Single-residue variants of a minibinder against UPF0250 protein HMPREF0551_2012

The target is the bacterial UPF0250 protein HMPREF0551_2012: MTDPKHPEHLTNEAVPAEPSAVDPLQFPMEFPLKVMGKNEPGFTETIADVLGRHIADFDPKTLDVRHSKGGNYLSLTATFTAHSRQQLDDLYRELSALPQVSYLI

The starting design is a 72-residue minibinder: QLPFIGSAYGQFLLPLFFESPERIFYGLKDEAEKKEFLEMVYEDIRKYPEYIAFLEKHFPDFSAEMKRILSQ

Structure prediction before any mutation:
Amino acid sequence: MTDPKHPEHLTNEAVPAEPSAVDPLQFPMEFPLKVMGKNEPGFTETIADVLGRHIADFDPKTLDVRHSKGGNYLSLTATFTAHSRQQLDDLYRELSALPQVSYLI
Amino acid sequence: QLPFIGSAYGQFLLPLFFESPERIFYGLKDEAEKKEFLEMVYEDIRKYPEYIAFLEKHFPDFSAEMKRILSQ
């Protein structure tokens, strides 16, 4: 049995390099980004600040905020018009660098 | 490691390493916190079959563990 944390089937061979594949994204498009992290002071404000630097016309009042059943996690959904692959790449790179972010989808 | 951004298209969006539920999940030590975390993940993806299929294909051990814990 392979190591369940690092299964051999997750290696790069199962996921082809991006440039040869048909790109299903056609910009501009509505994009529902979800960000989850621990429910700690300043989390929503930190995420909203990042979003506002990458999304023209971002309005933090439009964030959908969801709490976990135990109250320990927040999931924020930002639905915005994405204008390019580069915009999404830059946004996700900055969000993923935050230690407060548990996952992005 | 593929991100979950628009996960139906995640294999085409970012070839870079991203935070993923699998990476964070295996760092949690409390079983109740694991369940709470997985409940949030599932609620975020449950209505997107492409996200569930992506997890099953690329993170099969995580996907199986999520199903096991959430069925309790």

All structures and effects on binding described here are computed, and none has been measured in an experiment.

The first variant, D44A, alters the binder's second helix. There Asp44 forms a salt bridge with target Arg66, hydrogen bonds to Ser75 and Tyr103, and lies against Lys34, Tyr103 and Ile105. Applied to the starting design, the change is predicted to yield a far looser binder. The variant cannot be placed reliably on the target, so its contacts are unknown. The likely cause is that a methyl group supplies neither the charge nor the hydrogen bonds of a carboxylate.

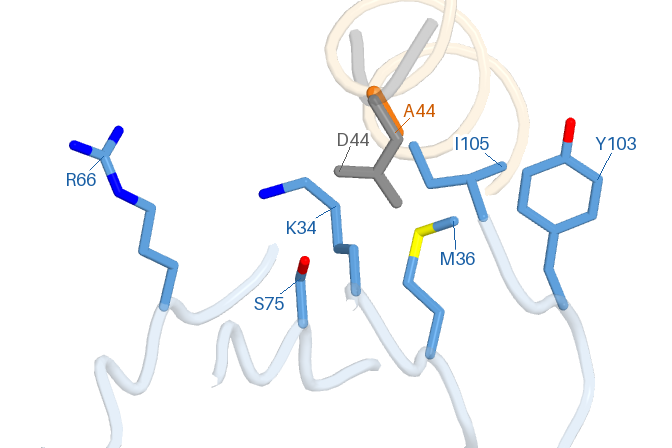
D44A with target Lys34, Arg66, Ser75 and Tyr103, showing the old side chain in gray, the new one in orange and target residues in blue. Only one of the repeated predictions is pictured each time, with dashes for its possible hydrogen bonds; the discussion ignores those that don't recur across predictions.

D44N replaces the same aspartate, the partner of target Arg66, Ser75 and Tyr103, with a neutral amide of similar size. Carrying it, the design is predicted to bind more weakly than the start, which remains the current lead. In a shifted pose, Asn44 still touches target Lys34 and hydrogen bonds to Ser75, but its links to Arg66 and Tyr103 are gone, as are the backbone hydrogen bonds from binder Met40 to those residues. Together, the variants at this position suggest that the negative charge matters.

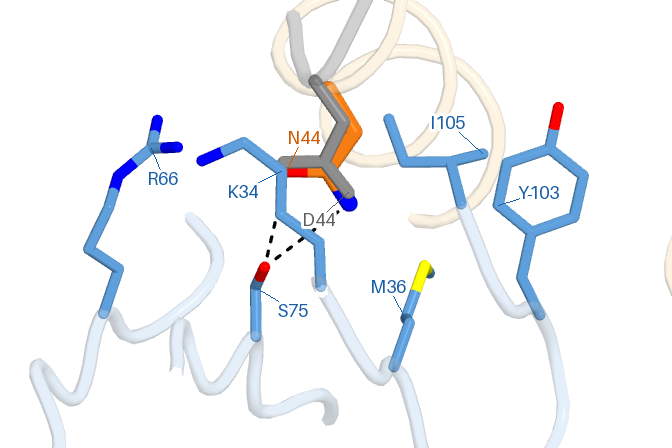
D44N among target Lys34, Arg66, Ser75 and Tyr103.

E39L, also in the second helix, replaces a glutamate that only grazes target Lys69. As modeled, it appears to leave binding unaffected. Leu39 has no lasting contact, and as the pose adjusts, binder Leu13 trades target Arg85 for Tyr92 while binder Leu14 leaves target Asp89. The glutamate probably contributes little in this design.

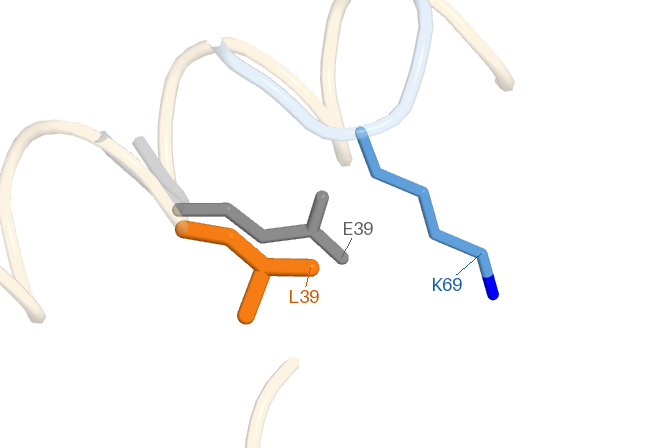
E39L beside target Lys69.

I24A shortens a side chain in the first helix that rests against target Ser102. Judged against the current lead, it confers improved predicted binding and is carried forward. Ala24 still meets Ser102, while the pose moves and binder Leu13 and Leu14 part from target Arg85 and Asp89, respectively. Alanine favors a helix more than the beta-branched isoleucine does, and its small size may let the helix settle more comfortably on the target strand.

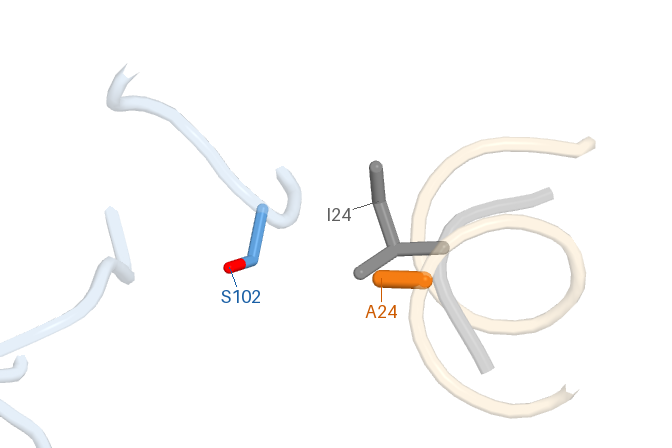
I24A beside target Ser102.

K57G removes a lysine side chain in the third helix that has no consistent contact with the target. The prediction counts this change as a loss for binding. Gly57 does not reach the target either, but the binder repositions: its Ile5 leaves target Met29 and its Phe37 leaves Tyr103, while its Asp44 gains contact with Ile105. Glycine makes a backbone more flexible, so a less stable helix may be disturbing the interface from a distance.

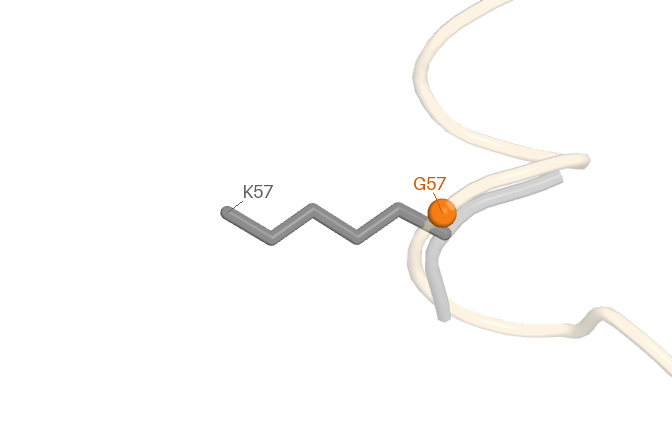
K57G, with the earlier binder superimposed on the new pose.

A24L puts a larger side chain where the current lead's alanine touches target Ser102. With this change, computed binding comes out weaker. Leu24 keeps that contact, but the pose shifts, separating binder Ile5 from target Met29 and binder Pro21 from target Tyr103. Leucine suits helices well and yet, like isoleucine, ranks below alanine, which points to bulk as the more likely problem here.

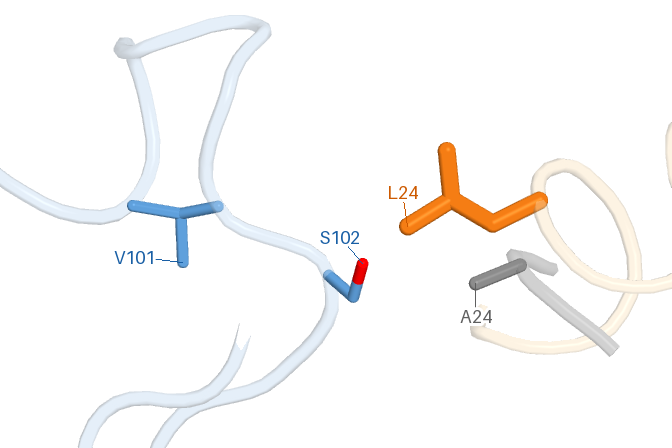
A24L beside target Val101 and Ser102.

P21A replaces a proline in the first helix that lies against target Tyr103. Applied to the current lead, it yields a far tighter binder in the prediction, and P21A/I24A becomes the current lead. Ala21 stays on Tyr103. In the new pose, binder Phe4, Tyr9 and Phe17 reach target Leu25, Arg85 and Tyr103, respectively, although binder Ile5 and Met40 give up some contacts. Proline lacks the amide hydrogen used in helical hydrogen bonding, so removing it plausibly lets the helix present its aromatic side chains better.

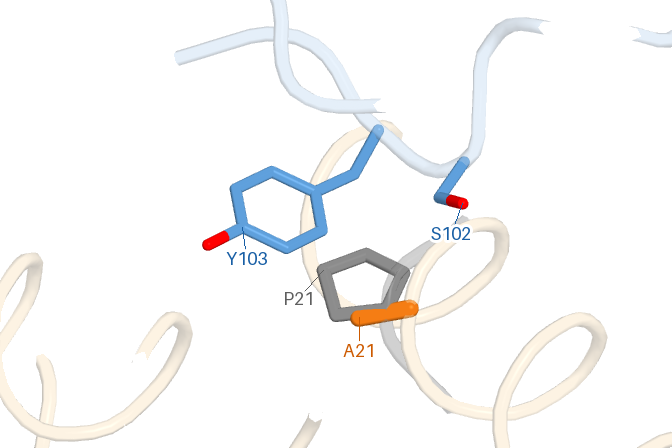
P21A beside target Ser102 and Tyr103.

F12Y adds a hydroxyl to a first-helix ring that only brushes target Arg85. Carrying it, the design is expected to bind no differently from the current lead. Tyr12 makes marginal contact with target Arg85 and Asp89. Both could hydrogen bond to a tyrosine, but the ring apparently sits too far toward the edge of the interface to benefit.

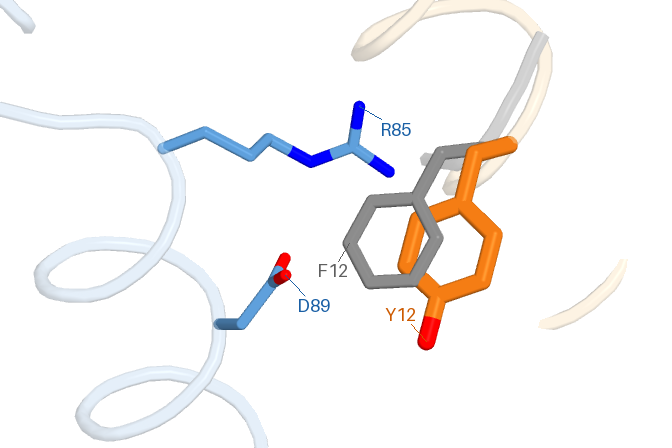
F12Y with target Arg85 and Asp89.

L28F enlarges a residue in the loop between the first two helices, where leucine makes glancing contact with target Tyr73. In the model, the change appears to impair binding. Phe28 lies against target Lys38 and Tyr73, but binder Glu33 loses both its hydrogen bond and its packing with Tyr73. The new ring may displace an interaction worth more than the contact it adds.

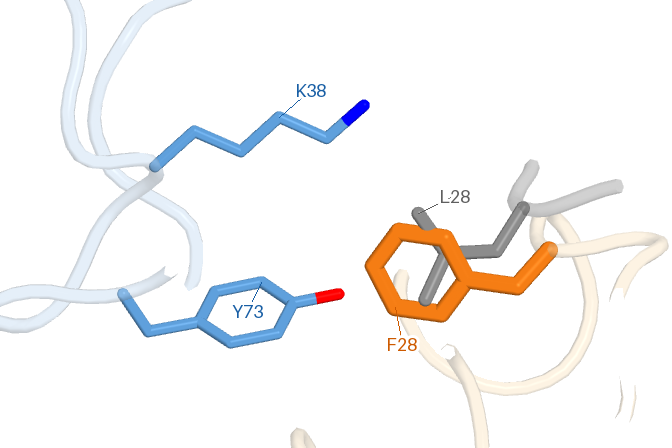
L28F with target Lys38 and Tyr73.

E43Y places an aromatic ring in the second helix, where glutamate leans on target Arg66. Compared with the current lead, it confers no clear change in predicted binding. Tyr43 also lies against Arg66, and binder Phe4 loses touch with target Leu25. Charge seems dispensable at this position, perhaps because binder Asp44 already provides the arginine's salt bridge.

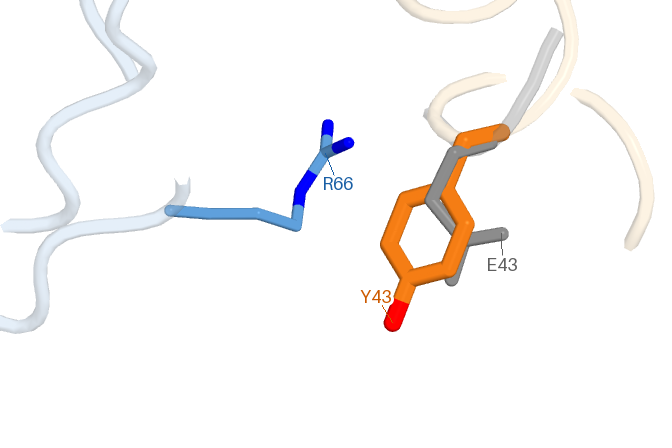
E43Y beside target Arg66.

F17W enlarges a first-helix ring that sits on target Tyr103 and Ile105. The prediction marks it as a heavy loss for binding. Trp17 keeps Ile105 and reaches target Tyr92 and Leu104, but it leaves Tyr103, and binder Tyr51 is separated from Ile105. The indole is probably too large to take the phenyl ring's place without upsetting the surrounding hydrophobic packing.

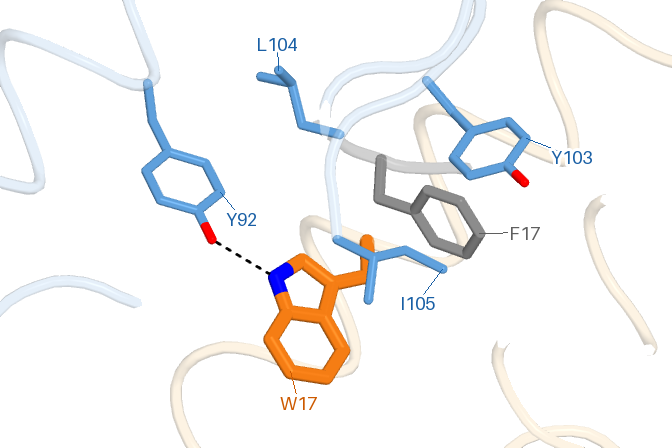
F17W among target Tyr92, Tyr103, Leu104 and Ile105.

A21S adds a hydroxyl to the first-helix alanine that contacts target Tyr103. With this change, modeled binding comes out about equal to that of the current lead. Ser21 only skims target Ser102 and Tyr103, and binder Phe4 leaves target Leu25. That serine serves about as well as alanine supports the idea that the earlier gain came mostly from removing proline.

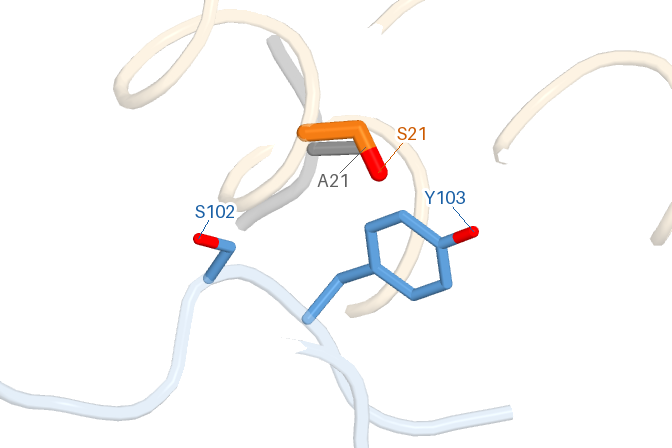
A21S beside target Ser102 and Tyr103.

E36Q neutralizes a second-helix glutamate that hydrogen bonds to target Ser68 and Asn72 and to the loop backbone at Gly70, Gly71 and Asn72. The change yields a binder predicted to be equivalent to the current lead. Gln36 retains these bonds except the one to the Asn72 side chain. Elsewhere, binder Leu16 gains target Tyr92, while binder Phe4 and Glu33 lose target Leu25 and Tyr73. The target loop seems to accept a hydrogen-bonding partner with or without a charge.

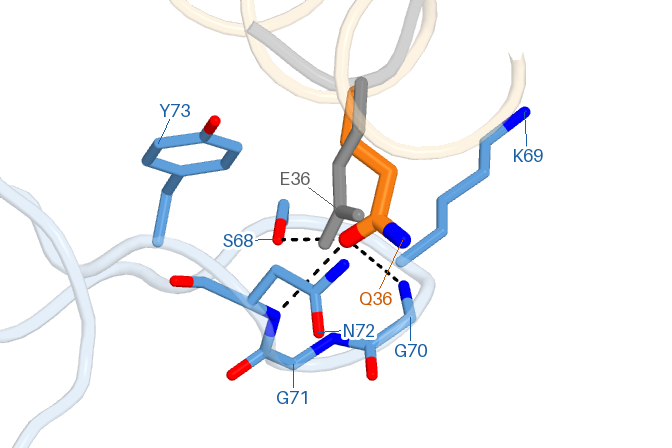
E36Q with the target segment from Ser68 to Tyr73.

Q1P alters the binder's N-terminal residue, which lightly touches target Pro32. Carrying it, the design is predicted to bind much as the current lead does. Pro1 has no stable contact, and binder Phe4 again parts from target Leu25. The chain end is probably too mobile for this side chain to matter much.

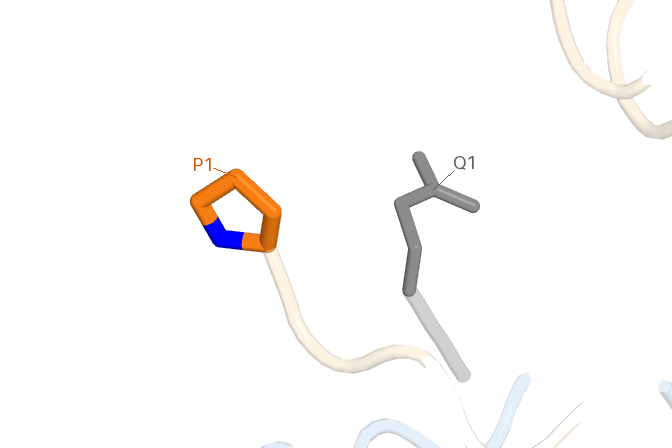
Q1P, with the earlier binder overlaid on the new pose.

P15R replaces a first-helix proline that makes no sustained contact with the target. As modeled, it appears to enhance binding, and P15R/P21A/I24A becomes the current lead. Arg15 does not engage the target either. However, the backbone of binder Ala8 gains a hydrogen bond to target Asp23, and binder Phe17 now also meets target Leu104. The benefit is likely indirect, through a more regular helix, although an effect of the added charge cannot be excluded.

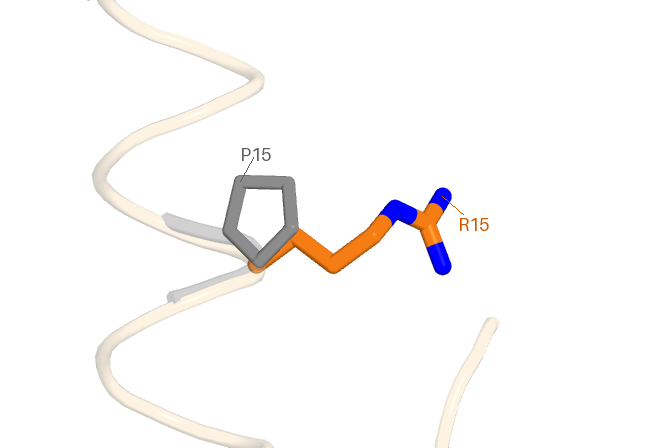
P15R, with the earlier binder superimposed on the new pose.

R23A trims a first-helix arginine that has no regular partner on the target. Judged against the current lead, it confers no appreciable change in computed binding. Ala23 likewise has no partner, and the hydrogen bond between binder Ala8 and target Asp23 disappears. Both side chains favor a helix, which may explain why they are interchangeable here.

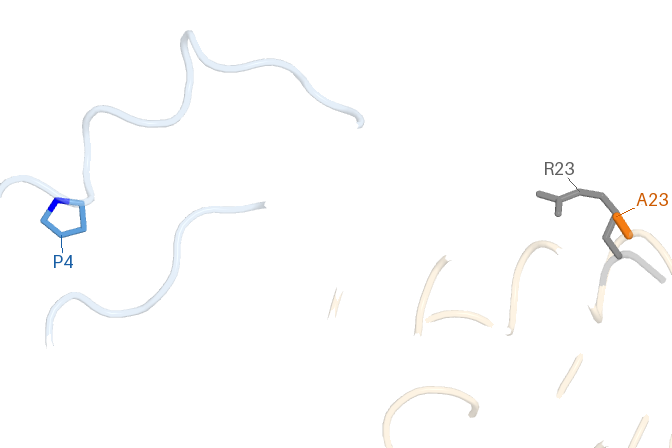
R23A with target Pro4.

F37L replaces a second-helix ring that contacts target Met36, Tyr73, Ser102 and Tyr103. The prediction rates it neutral for binding. Leu37 holds on to Met36 and Tyr73 only. Binder Glu33 exchanges its earlier contacts with target Tyr73 for a backbone hydrogen bond, and binder Ala8 loses its bond to target Asp23. Hydrophobic cover of Met36 and Tyr73 may be all that this position needs to supply.

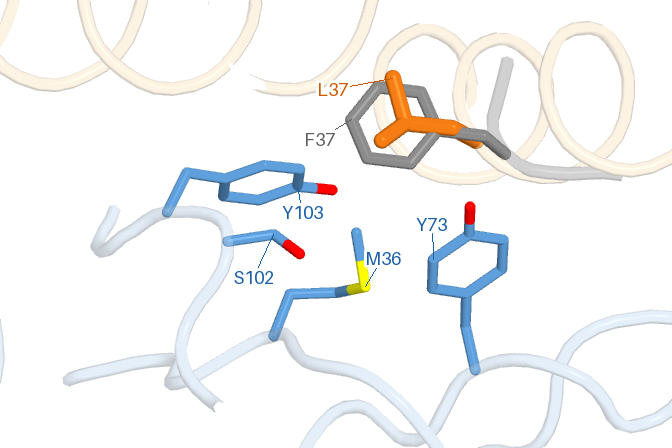
F37L among target Met36, Tyr73, Ser102 and Tyr103.

S20L puts a hydrophobic side chain in the first helix, where serine touches target Tyr103. With it, predicted binding comes out about level with the current lead. Leu20 reaches target Leu104 as well as Tyr103, and binder Glu33 gains a salt bridge to target Lys38, while binder Ala8 loses its bond to target Asp23. The gains and the loss may offset each other, but the contacts alone do not settle this.

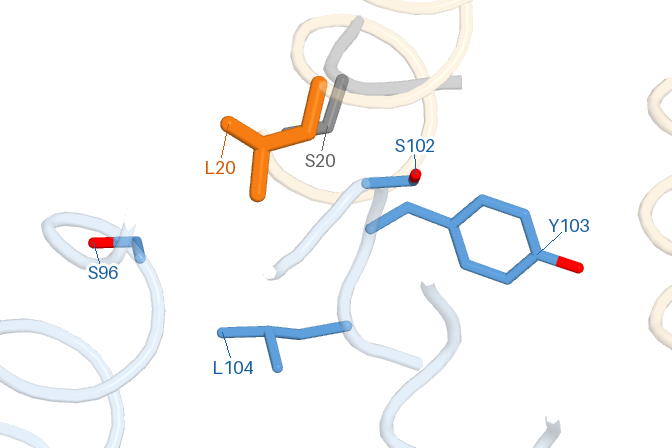
S20L with target Ser96, Ser102, Tyr103 and Leu104.

L16V shortens a first-helix leucine that rests on target Tyr92. Applied to the current lead, it yields a binder of equivalent predicted strength. Val16 no longer stays in touch with the target, which suggests that this contact with Tyr92 contributes little.

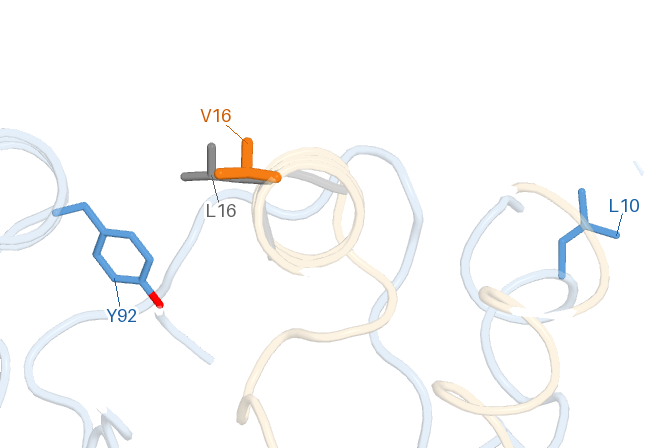
L16V with target Leu10 and Tyr92.

The best design overall is P15R/P21A/I24A, which has a confidently modeled interface and is predicted to bind far better than the start. Its sequence is: QLPFIGSAYGQFLLRLFFESAERAFYGLKDEAEKKEFLEMVYEDIRKYPEYIAFLEKHFPDFSAEMKRILSQ

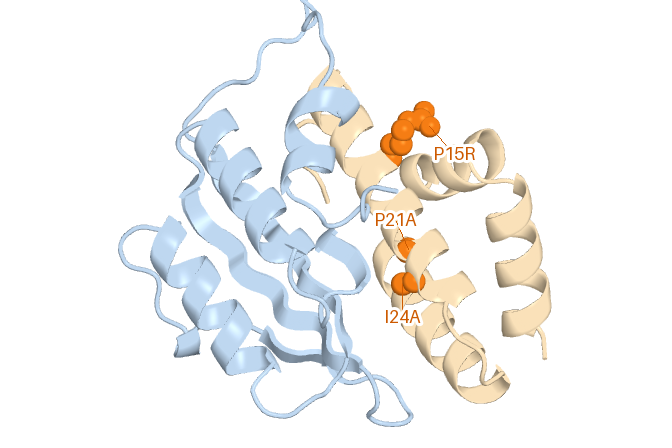
The final complex, with the target in pale blue, the binder in pale orange and the side chains of binder Arg15, Ala21 and Ala24 as orange spheres.

The predictions favor a binder that combines a charged anchor with closely fitted hydrophobic packing around target Tyr103. Binder position 44 is best as aspartate, paired with target Arg66 and hydrogen bonded to Tyr103. Position 17 is better as phenylalanine than tryptophan, lying across target Tyr103, Leu104 and Ile105. Position 36 accepts glutamate or glutamine against the target loop from Ser68 to Asn72, and position 37 accepts phenylalanine or leucine over target Met36 and Tyr73. Binder Phe4, Tyr9 and Met40 also make broad contact in the final model, although no variant tests them.

In the first helix, the predictions favor replacing the prolines at positions 15 and 21 and keeping small residues opposite target Ser102 and Tyr103: alanine or serine at 21, and alanine at 24. They disfavor a neutral residue at 44, bulky aliphatic side chains at 24, tryptophan at 17, phenylalanine at 28 and glycine at 57. Added contact does not by itself improve predicted binding, and the gains in this series appear to come from the shape and seating of the first helix.